# Sequence changes in a minibinder against a TerB family protein

The target was a TerB family tellurite resistance protein from Cytophagales, possibly a single domain of it, and the binder was a helical protein of 77 residues. All structures and binding outcomes described here were computed, not measured.

Target sequence: MKFENRDIFEQIGTLFYAIAAEQHVKPLEVAELKMLISRDWLPRNLDQTKSFVSDETHFILTTLDTLQAAETPARAAFNQFVGFYKLHPEVFTSDLTQRILDTARDITRIFRADNPLDNANLVALKALFSPENVNS

Starting binder sequence: SLTMEEILRRIEPLLEDDDHKRALRLLRGFVRDYDAGEIGANHVLLAAAIFRDFVKPEGEVRELLEELMRKARRAMQ

Computed backbone of the complex, before any changes:
């Protein structure tokens, strides 16, 4: 079955929400998360006549709003992404997984107020994206 | 005329909220990355718009933020 970019990038947004929401010491700040994602996910060399946000980035950003409004538990959101990846690893190129890891690292750094060594999600994601974990 | 960095420098002392100062630090990073050629002015413009929606500034902060957005928009032309 063919997946649209919307489906893929909504799952990416779900993951970023989960990572940020697990940093509970301060309330999740959706606007700060959006700023961070906008830095990492806007096209560098796309058409100059495009407005501020690509379709892919828009799907990520609107998913954050949806999950925040629904007060989605962080663990549930994380597990949803992992489940999607395990069923459809072929839609995630190595360039895409690297961008996901880079952004996840940035999120943990910006929202880690009292947990400077909490890299459990990053370790899990690196293991998930390893070629040895691709389902046959 | 003011640069994007000079506008941000004038905003900082007008912010009292720690979360707003954190958001400003992120926006400063966008301007720094723009100056280094790592991102385009559209990134700065988007970050400033999100900053506007998060901070919801009034007075001098609002005016300086709108000036930043105008400069970023002009840089895209």

The site ran along a target helix presenting nonpolar Leu28, Ala31 and Met35 beside charged Glu32 and Arg39. It continued into a loop region bearing Leu42, Arg44, Phe52 and Val53. The binder faced this surface with helices 2 and 3. Each mutant was compared with the parent sequence, meaning the best design up to that point.

## 1. L45I+I50T

L45I+I50T underperformed the starting design by a wide margin in silico. In binder helix 3, Leu45 had rested on target Phe52, and Ile50 on target Ala31, Lys34 and Met35. The mutant could not be placed reliably. Small, polar threonine may have covered that patch poorly, although neither change was tested alone.

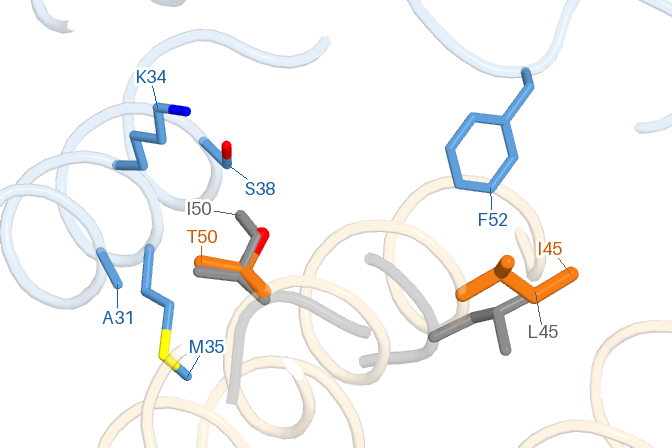
L45I+I50T near target Ala31, Lys34, Met35 and Phe52, with old side chains in gray, new ones in orange and target residues in blue. These views use one predicted model apiece and draw its polar contacts as dashes; only those that persist from model to model count as bonds in the text.

## 2. F30L+A47S

F30L+A47S was predicted to be very helpful and became the parent sequence. In binder helix 2, Phe30 had contacted target Met35, Ser38 and Arg39, whereas leucine kept only Arg39. Binder Ser47, like the alanine, just grazed target Met35. Elsewhere, binder Arg22 reached target Leu28, binder Asn42 met target Leu42, and the binder's Gly37 backbone hydrogen-bonded to target Arg44. The gain may therefore have come from better seating across the site.

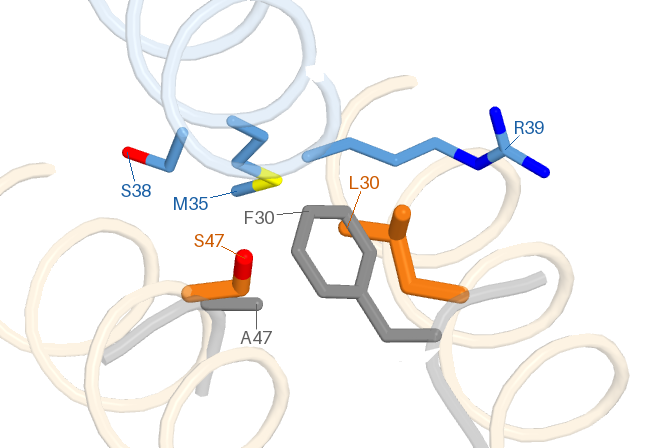
F30L+A47S beside target Met35, Ser38 and Arg39.

## 3. L26M+L27K+D33R+E38Q

L26M+L27K+D33R+E38Q was predicted to be very harmful, and no dependable complex emerged. Binder Leu26 had lain against target Glu32 and Met35, with binder Leu27 at the edge of the latter. Binder Asp33 and Glu38 had formed salt bridges with target Arg39. Removing both acids and adding positive charge plausibly turned attraction into repulsion.

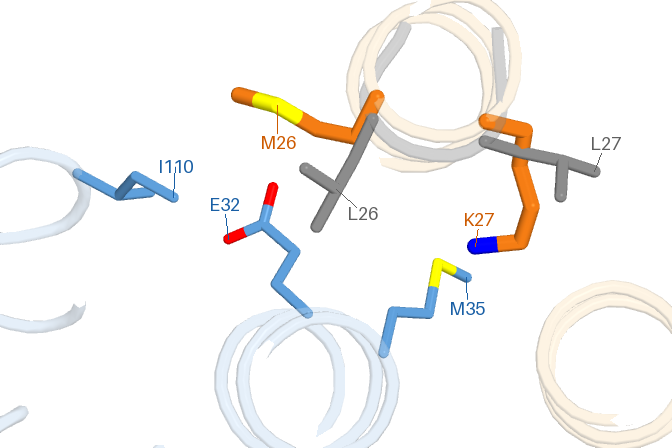
L26M+L27K overlaid on the parent pose, near target Glu32, Met35 and Ile110.

## 4. R22M+H43F

In silico, R22M+H43F underperformed severely, leaving its placement uncertain. Binder Arg22 had formed a salt bridge with target Glu32, and binder His43 had hydrogen-bonded to the backbone of target Leu42. Neither nonpolar replacement could supply those interactions, which may explain the decline.

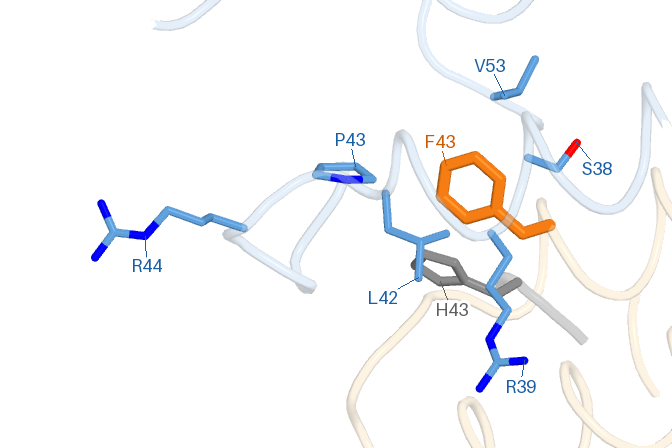
H43F among target Arg39, Leu42, Pro43 and Arg44.

## 5. L30F+I39L

L30F+I39L was predicted to be strongly harmful. Binder Phe30 regained contact with target Met35, and Leu39 in the binder loop settled against target Arg39, which isoleucine had only brushed. The salt bridge from binder Glu38 to that arginine disappeared. This mix of gains and losses did not readily explain so large a drop.

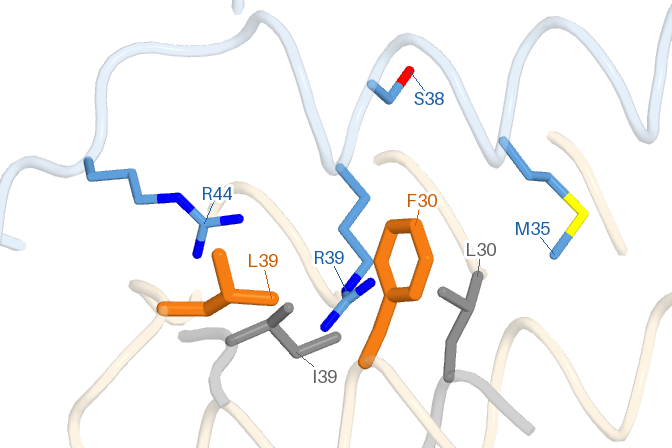
L30F+I39L with target Met35, Arg39 and Arg44.

## 6. R22Y+L30Y+I39L+S47R

The R22Y+L30Y+I39L+S47R mutant greatly underperformed in silico and had no well-defined binding mode. It removed the binder's charged partner for target Glu32 and altered both leucine and isoleucine beside target Arg39. It also put a long, charged arginine where a small serine had bordered target Met35, possibly crowding the interface.

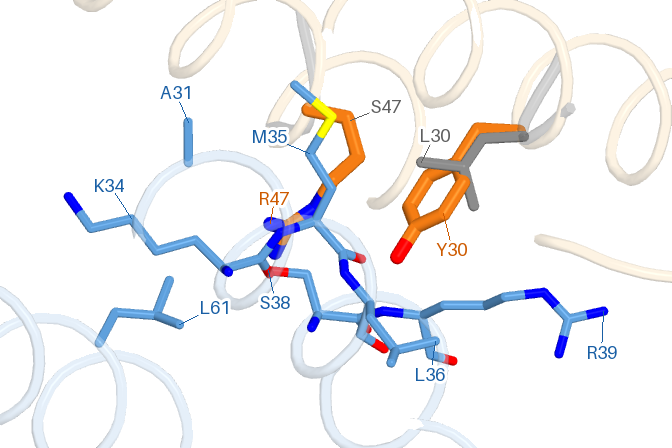
L30Y+S47R overlaid on the parent pose, near target Lys34, Met35, Ser38 and Arg39.

## 7. L26Q+E38Y+L45E+F54W

L26Q+E38Y+L45E+F54W was predicted to be highly harmful, and the binder shifted on the target. Binder Gln26 only skimmed target Glu32 and Met35, binder Tyr38 lacked the salt bridge to target Arg39, and binder Glu45 lost target Phe52. Binder Phe54 had covered target Pro27, Leu28 and Ala31; tryptophan instead met Glu29, Ala31 and Glu32. Its hydrogen bond to target Glu29 apparently could not offset the lost packing and charge pairing.

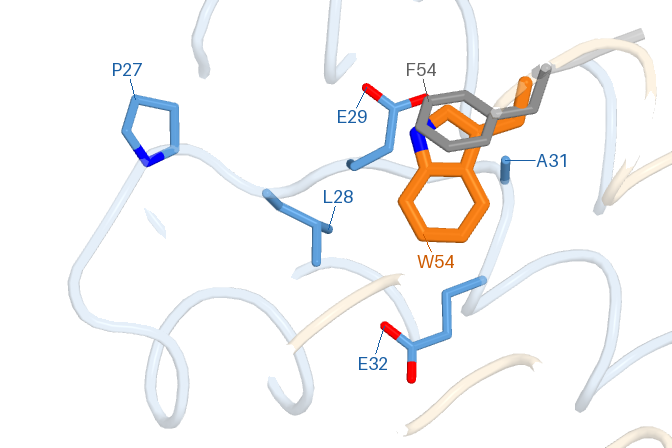
F54W beside target Pro27, Leu28, Glu29, Ala31 and Glu32.

## 8. L26P+L30F+I39L+A72V

L26P+L30F+I39L+A72V outperformed the parent sequence in silico and replaced it. Binder Pro26 kept target Met35 but gave up Glu32, while Val72 in binder helix 4 made no stable target contact. As in mutant 5, binder Phe30 contacted target Met35 and Arg39, binder Leu39 leaned on that arginine, and binder Glu38 lost its salt bridge. Binder Phe51 also left target Met35.

Only L26P+A72V separated this design from mutant 5, so that pair accounted for the reversal. Proline can bend a helix and valine can alter internal packing, but the contacts did not establish either mechanism.

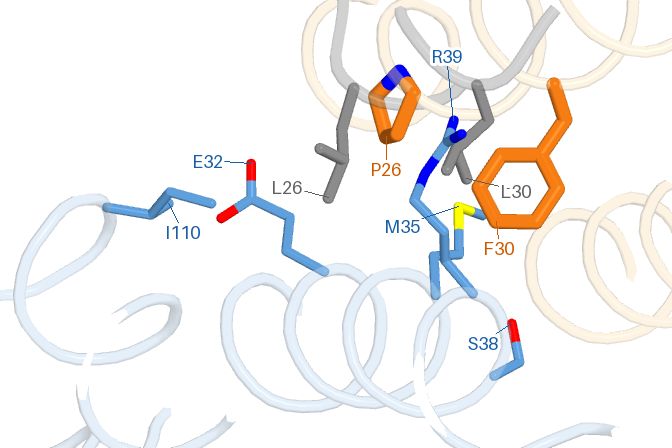
L26P+L30F near target Glu32, Met35 and Arg39.

## 9. L39Q+L46V

L39Q+L46V was predicted to be very harmful, with no credible bound arrangement. Binder Leu39 had contacted target Arg39, and binder Leu46 had nestled among target Ser38, Leu42, Phe52, Val53 and Leu61. The shorter valine probably underfilled this largely hydrophobic pocket, though glutamine may also have contributed.

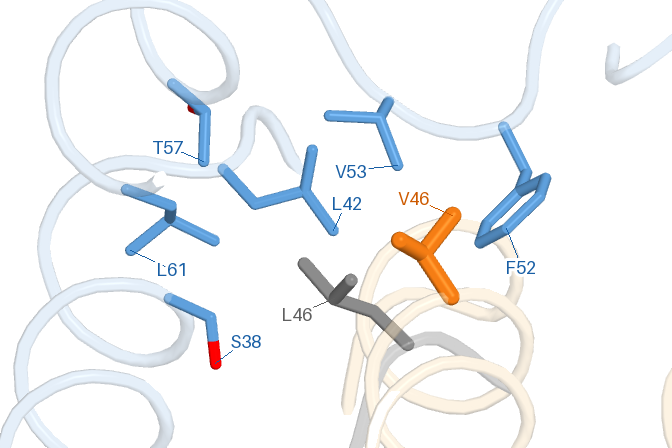
L46V overlaid on the parent pose, among target Leu42, Phe52, Val53 and Leu61.

## 10. D33E+E38Q

D33E+E38Q underperformed in silico. Binder Glu33 preserved the salt bridge to target Arg39, and binder Gln38 remained at the fringe of target Arg44. The contacts offered no explanation, although reduced negative charge near these arginines was a possible cause.

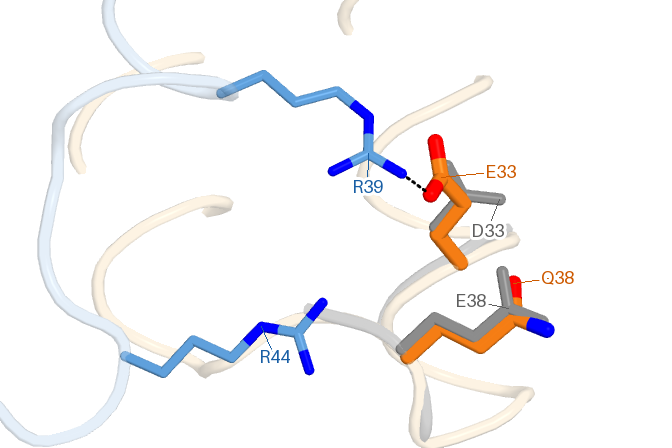
D33E+E38Q beside target Arg39 and Arg44.

## 11. R22Y+P26V+F30W+G37R

R22Y+P26V+F30W+G37R was predicted to be severely harmful, and the complex was unresolved. The changes removed the charge that paired with target Glu32 and reshaped helix 2 over target Met35. In the binder loop, Gly37 had hydrogen-bonded through its backbone to target Arg44; arginine there may have restricted the turn or repelled its partner.

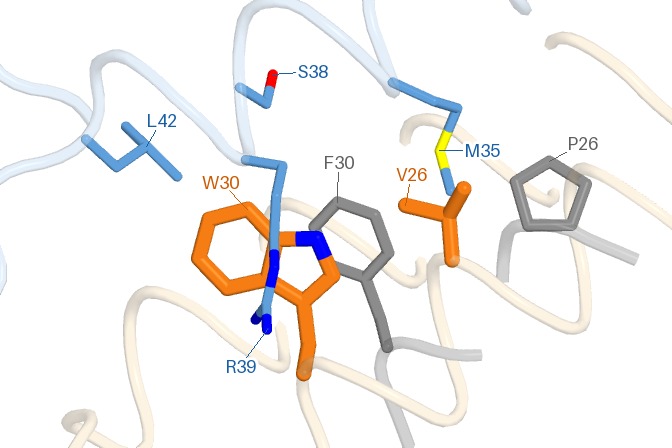
P26V+F30W near target Met35, Ser38, Arg39 and Leu42.

## 12. L39I+S47A

L39I+S47A was predicted to be harmless but brought no gain, so it was not kept. Binder Ile39 sat more loosely against target Arg39, as did binder Ala47 against target Met35. Close packing at these positions thus appeared dispensable in this background.

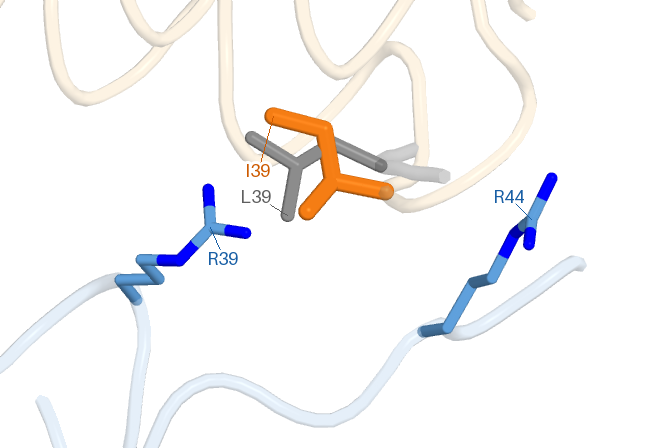
L39I beside target Arg39 and Arg44.

## 13. L27I+F30L+L46M+F54I

L27I+F30L+L46M+F54I underperformed heavily in silico and gave no trustworthy orientation. Binder Leu27 and Phe30 had bordered target Met35, binder Leu46 had filled the pocket, and binder Phe54 had covered target Pro27, Leu28 and Ala31. Every replacement was hydrophobic, suggesting that side-chain shape also mattered.

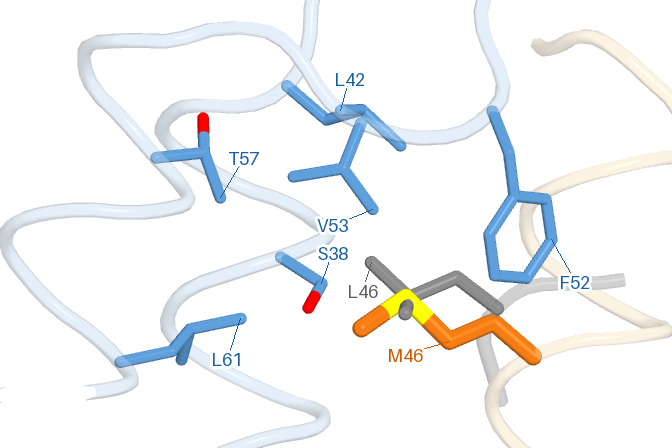
L46M among target Leu42, Phe52, Val53 and Leu61.

## 14. A23L+L39I

A23L+L39I roughly matched the parent sequence in silico and was not carried forward. Binder Ala23 had scarcely reached the target, whereas leucine contacted target Leu28, Ala31, Glu32 and Met35. Binder Ile39 drew back from target Arg39, while binder Asp33 packed against that arginine and binder Glu38 regained its salt bridge. The added contacts yielded no net predicted benefit.

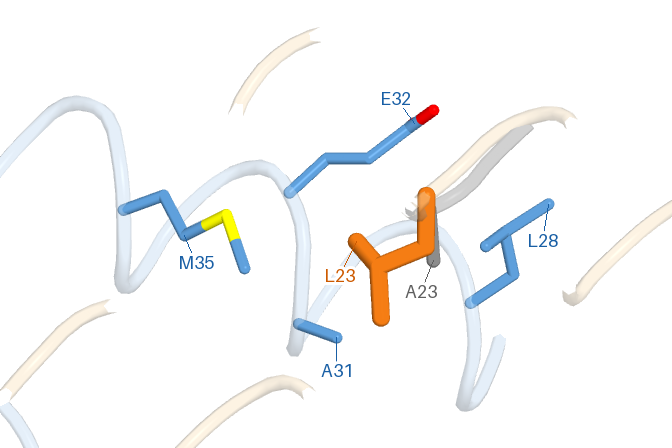
A23L facing target Leu28, Ala31, Glu32 and Met35.

## 15. G29W+N42F

G29W+N42F was predicted to be very harmful, leaving the binder's position in doubt. Binder Asn42 had touched target Leu42 and Phe52 and hydrogen-bonded to the backbone of target Pro43, a bond that a phenylalanine side chain cannot make. Replacing binder Gly29 with tryptophan may also have crowded nearby target Arg39.

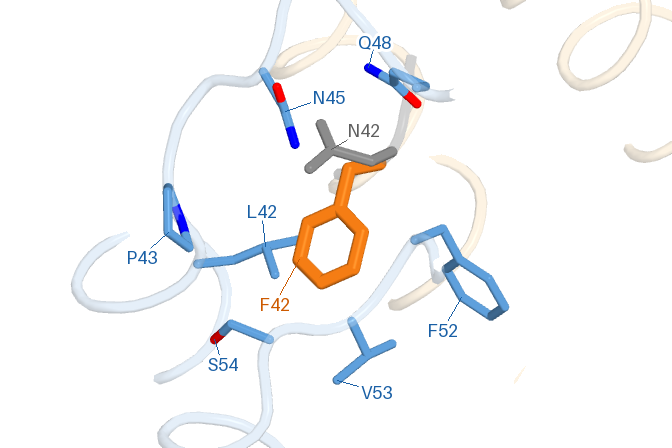
N42F overlaid on the parent pose, near target Leu42, Pro43 and Phe52.

## 16. L39V+H43Q

In silico, L39V+H43Q underperformed. Binder Val39 made only glancing contact with target Arg39. Binder Gln43 kept histidine's hydrogen bond to the target Leu42 backbone and added bonds to the backbones of target Ser38 and Arg39, but lost contact with target Arg44. The lost packing may have outweighed the extra hydrogen bonding.

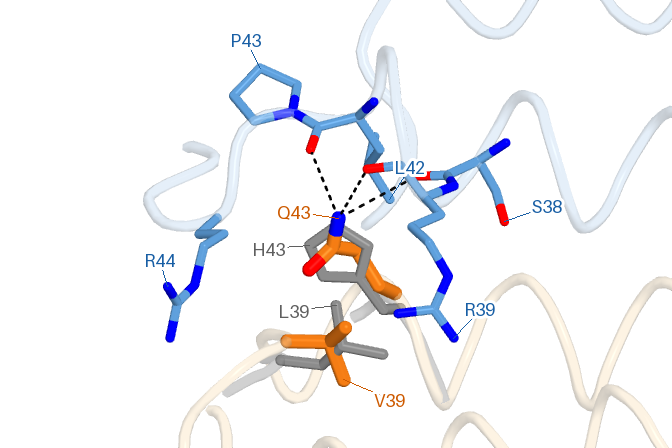
L39V+H43Q with target Ser38, Arg39, Leu42 and Arg44.

## 17. R22D+L46Y+F54Y+M76A

R22D+L46Y+F54Y+M76A was predicted to be harmful. Binder Asp22 lost the salt bridge to target Glu32, binder Tyr46 stayed in the pocket but lost target Leu61, and binder Ala76 gave up target Gln48 and Phe52. Binder Tyr54 kept phenylalanine's contacts. The start of binder helix 3 traded packing against target Leu42 for hydrogen bonds to the backbones of target Arg44 and Phe52, which seemingly did not compensate.

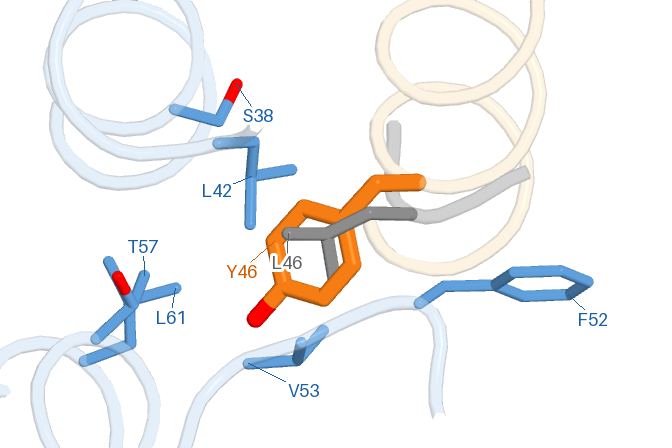
L46Y among target Ser38, Leu42, Phe52, Val53 and Leu61.

## 18. P26E+D33T+L46R+M76A

P26E+D33T+L46R+M76A underperformed drastically in silico, without a convincing complex. The changes placed an acid beside target Met35, removed the acid paired with target Arg39, and shortened the side chain that had reached target Gln48 and Phe52. Burying binder Arg46 in the hydrophobic pocket would probably have been costly too.

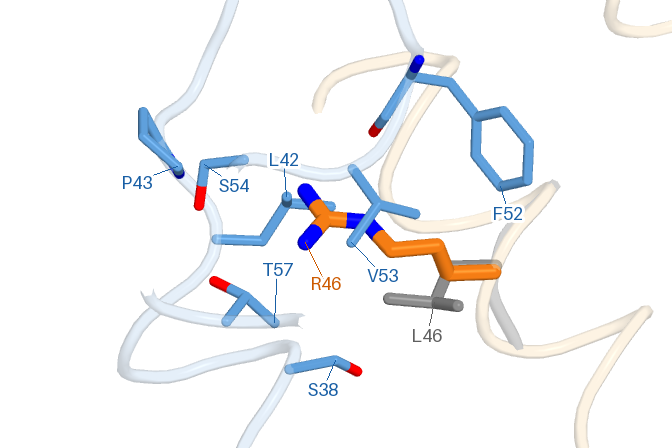
L46R overlaid on the parent pose, near target Leu42, Phe52 and Val53.

## 19. F30M+A41Y+N42L+S47L

F30M+A41Y+N42L+S47L was predicted to be strongly harmful, and its docking was unreliable. The binder lost the aromatic ring against target Met35 and Arg39, along with the amide bonded to target Pro43. Binder Leu47 may have been too bulky beside target Met35, while binder Ala41 had made no lasting target contact.

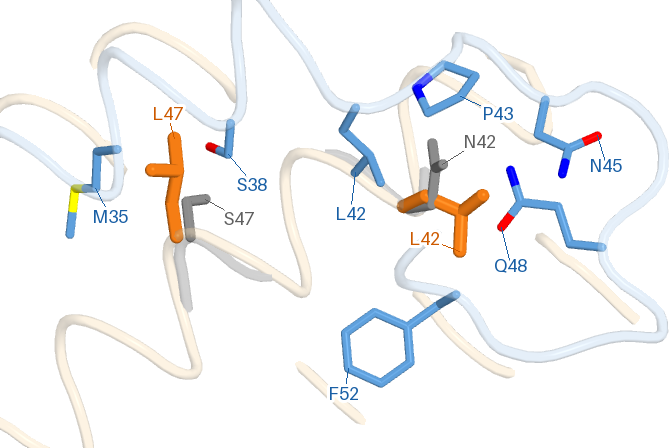
N42L+S47L overlaid on the parent pose, near target Met35, Leu42, Pro43 and Phe52.

## Final design and target preferences

Mutant 8 was the best design and far outperformed the start in silico. Because position 30 returned to phenylalanine, its net changes were L26P+I39L+S47+A72V.

Final binder sequence: SLTMEEILRRIEPLLEDDDHKRALRPLRGFVRDYDAGELGANHVLLSAAIFRDFVKPEGEVRELLEELMRKVRRAMQ

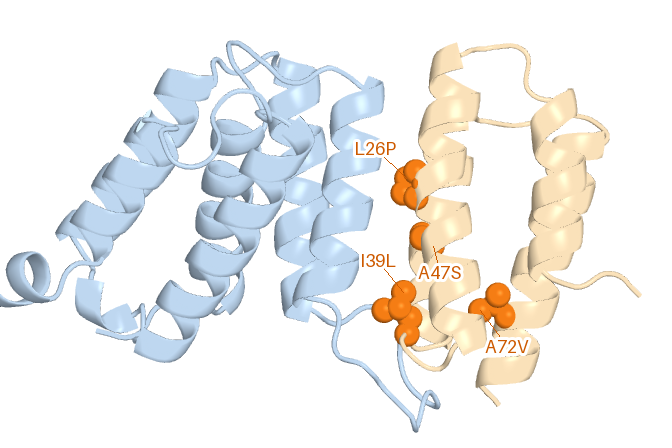
The final complex, with the target in pale blue, the binder in pale orange and side chains differing from the start as orange spheres.

The predictions favored a closely fitted hydrophobic face on binder helix 3: Leu46 in the pocket formed by target Leu42, Phe52, Val53 and Leu61, binder Leu45 against target Phe52, and binder Ile50 and Phe54 along the target helix. Binder Pro26, Phe30 and a small residue at position 47 surrounded target Met35, and binder Met76 added cover for target Phe52.

Around this core, they favored a positive side chain at binder position 22 for target Glu32 and an acid at position 33 for target Arg39, with leucine or isoleucine at binder position 39. Binder Gly37, Asn42 and His43 supplied hydrogen bonds to the target loop.

The predictions disfavored polar or charged residues in the hydrophobic face, bulk at binder position 47, and nonpolar replacements for the hydrogen-bonding side chains. Extra contacts alone did not ensure improvement. Since every mutant combined changes, these preferences for individual positions remain inferences.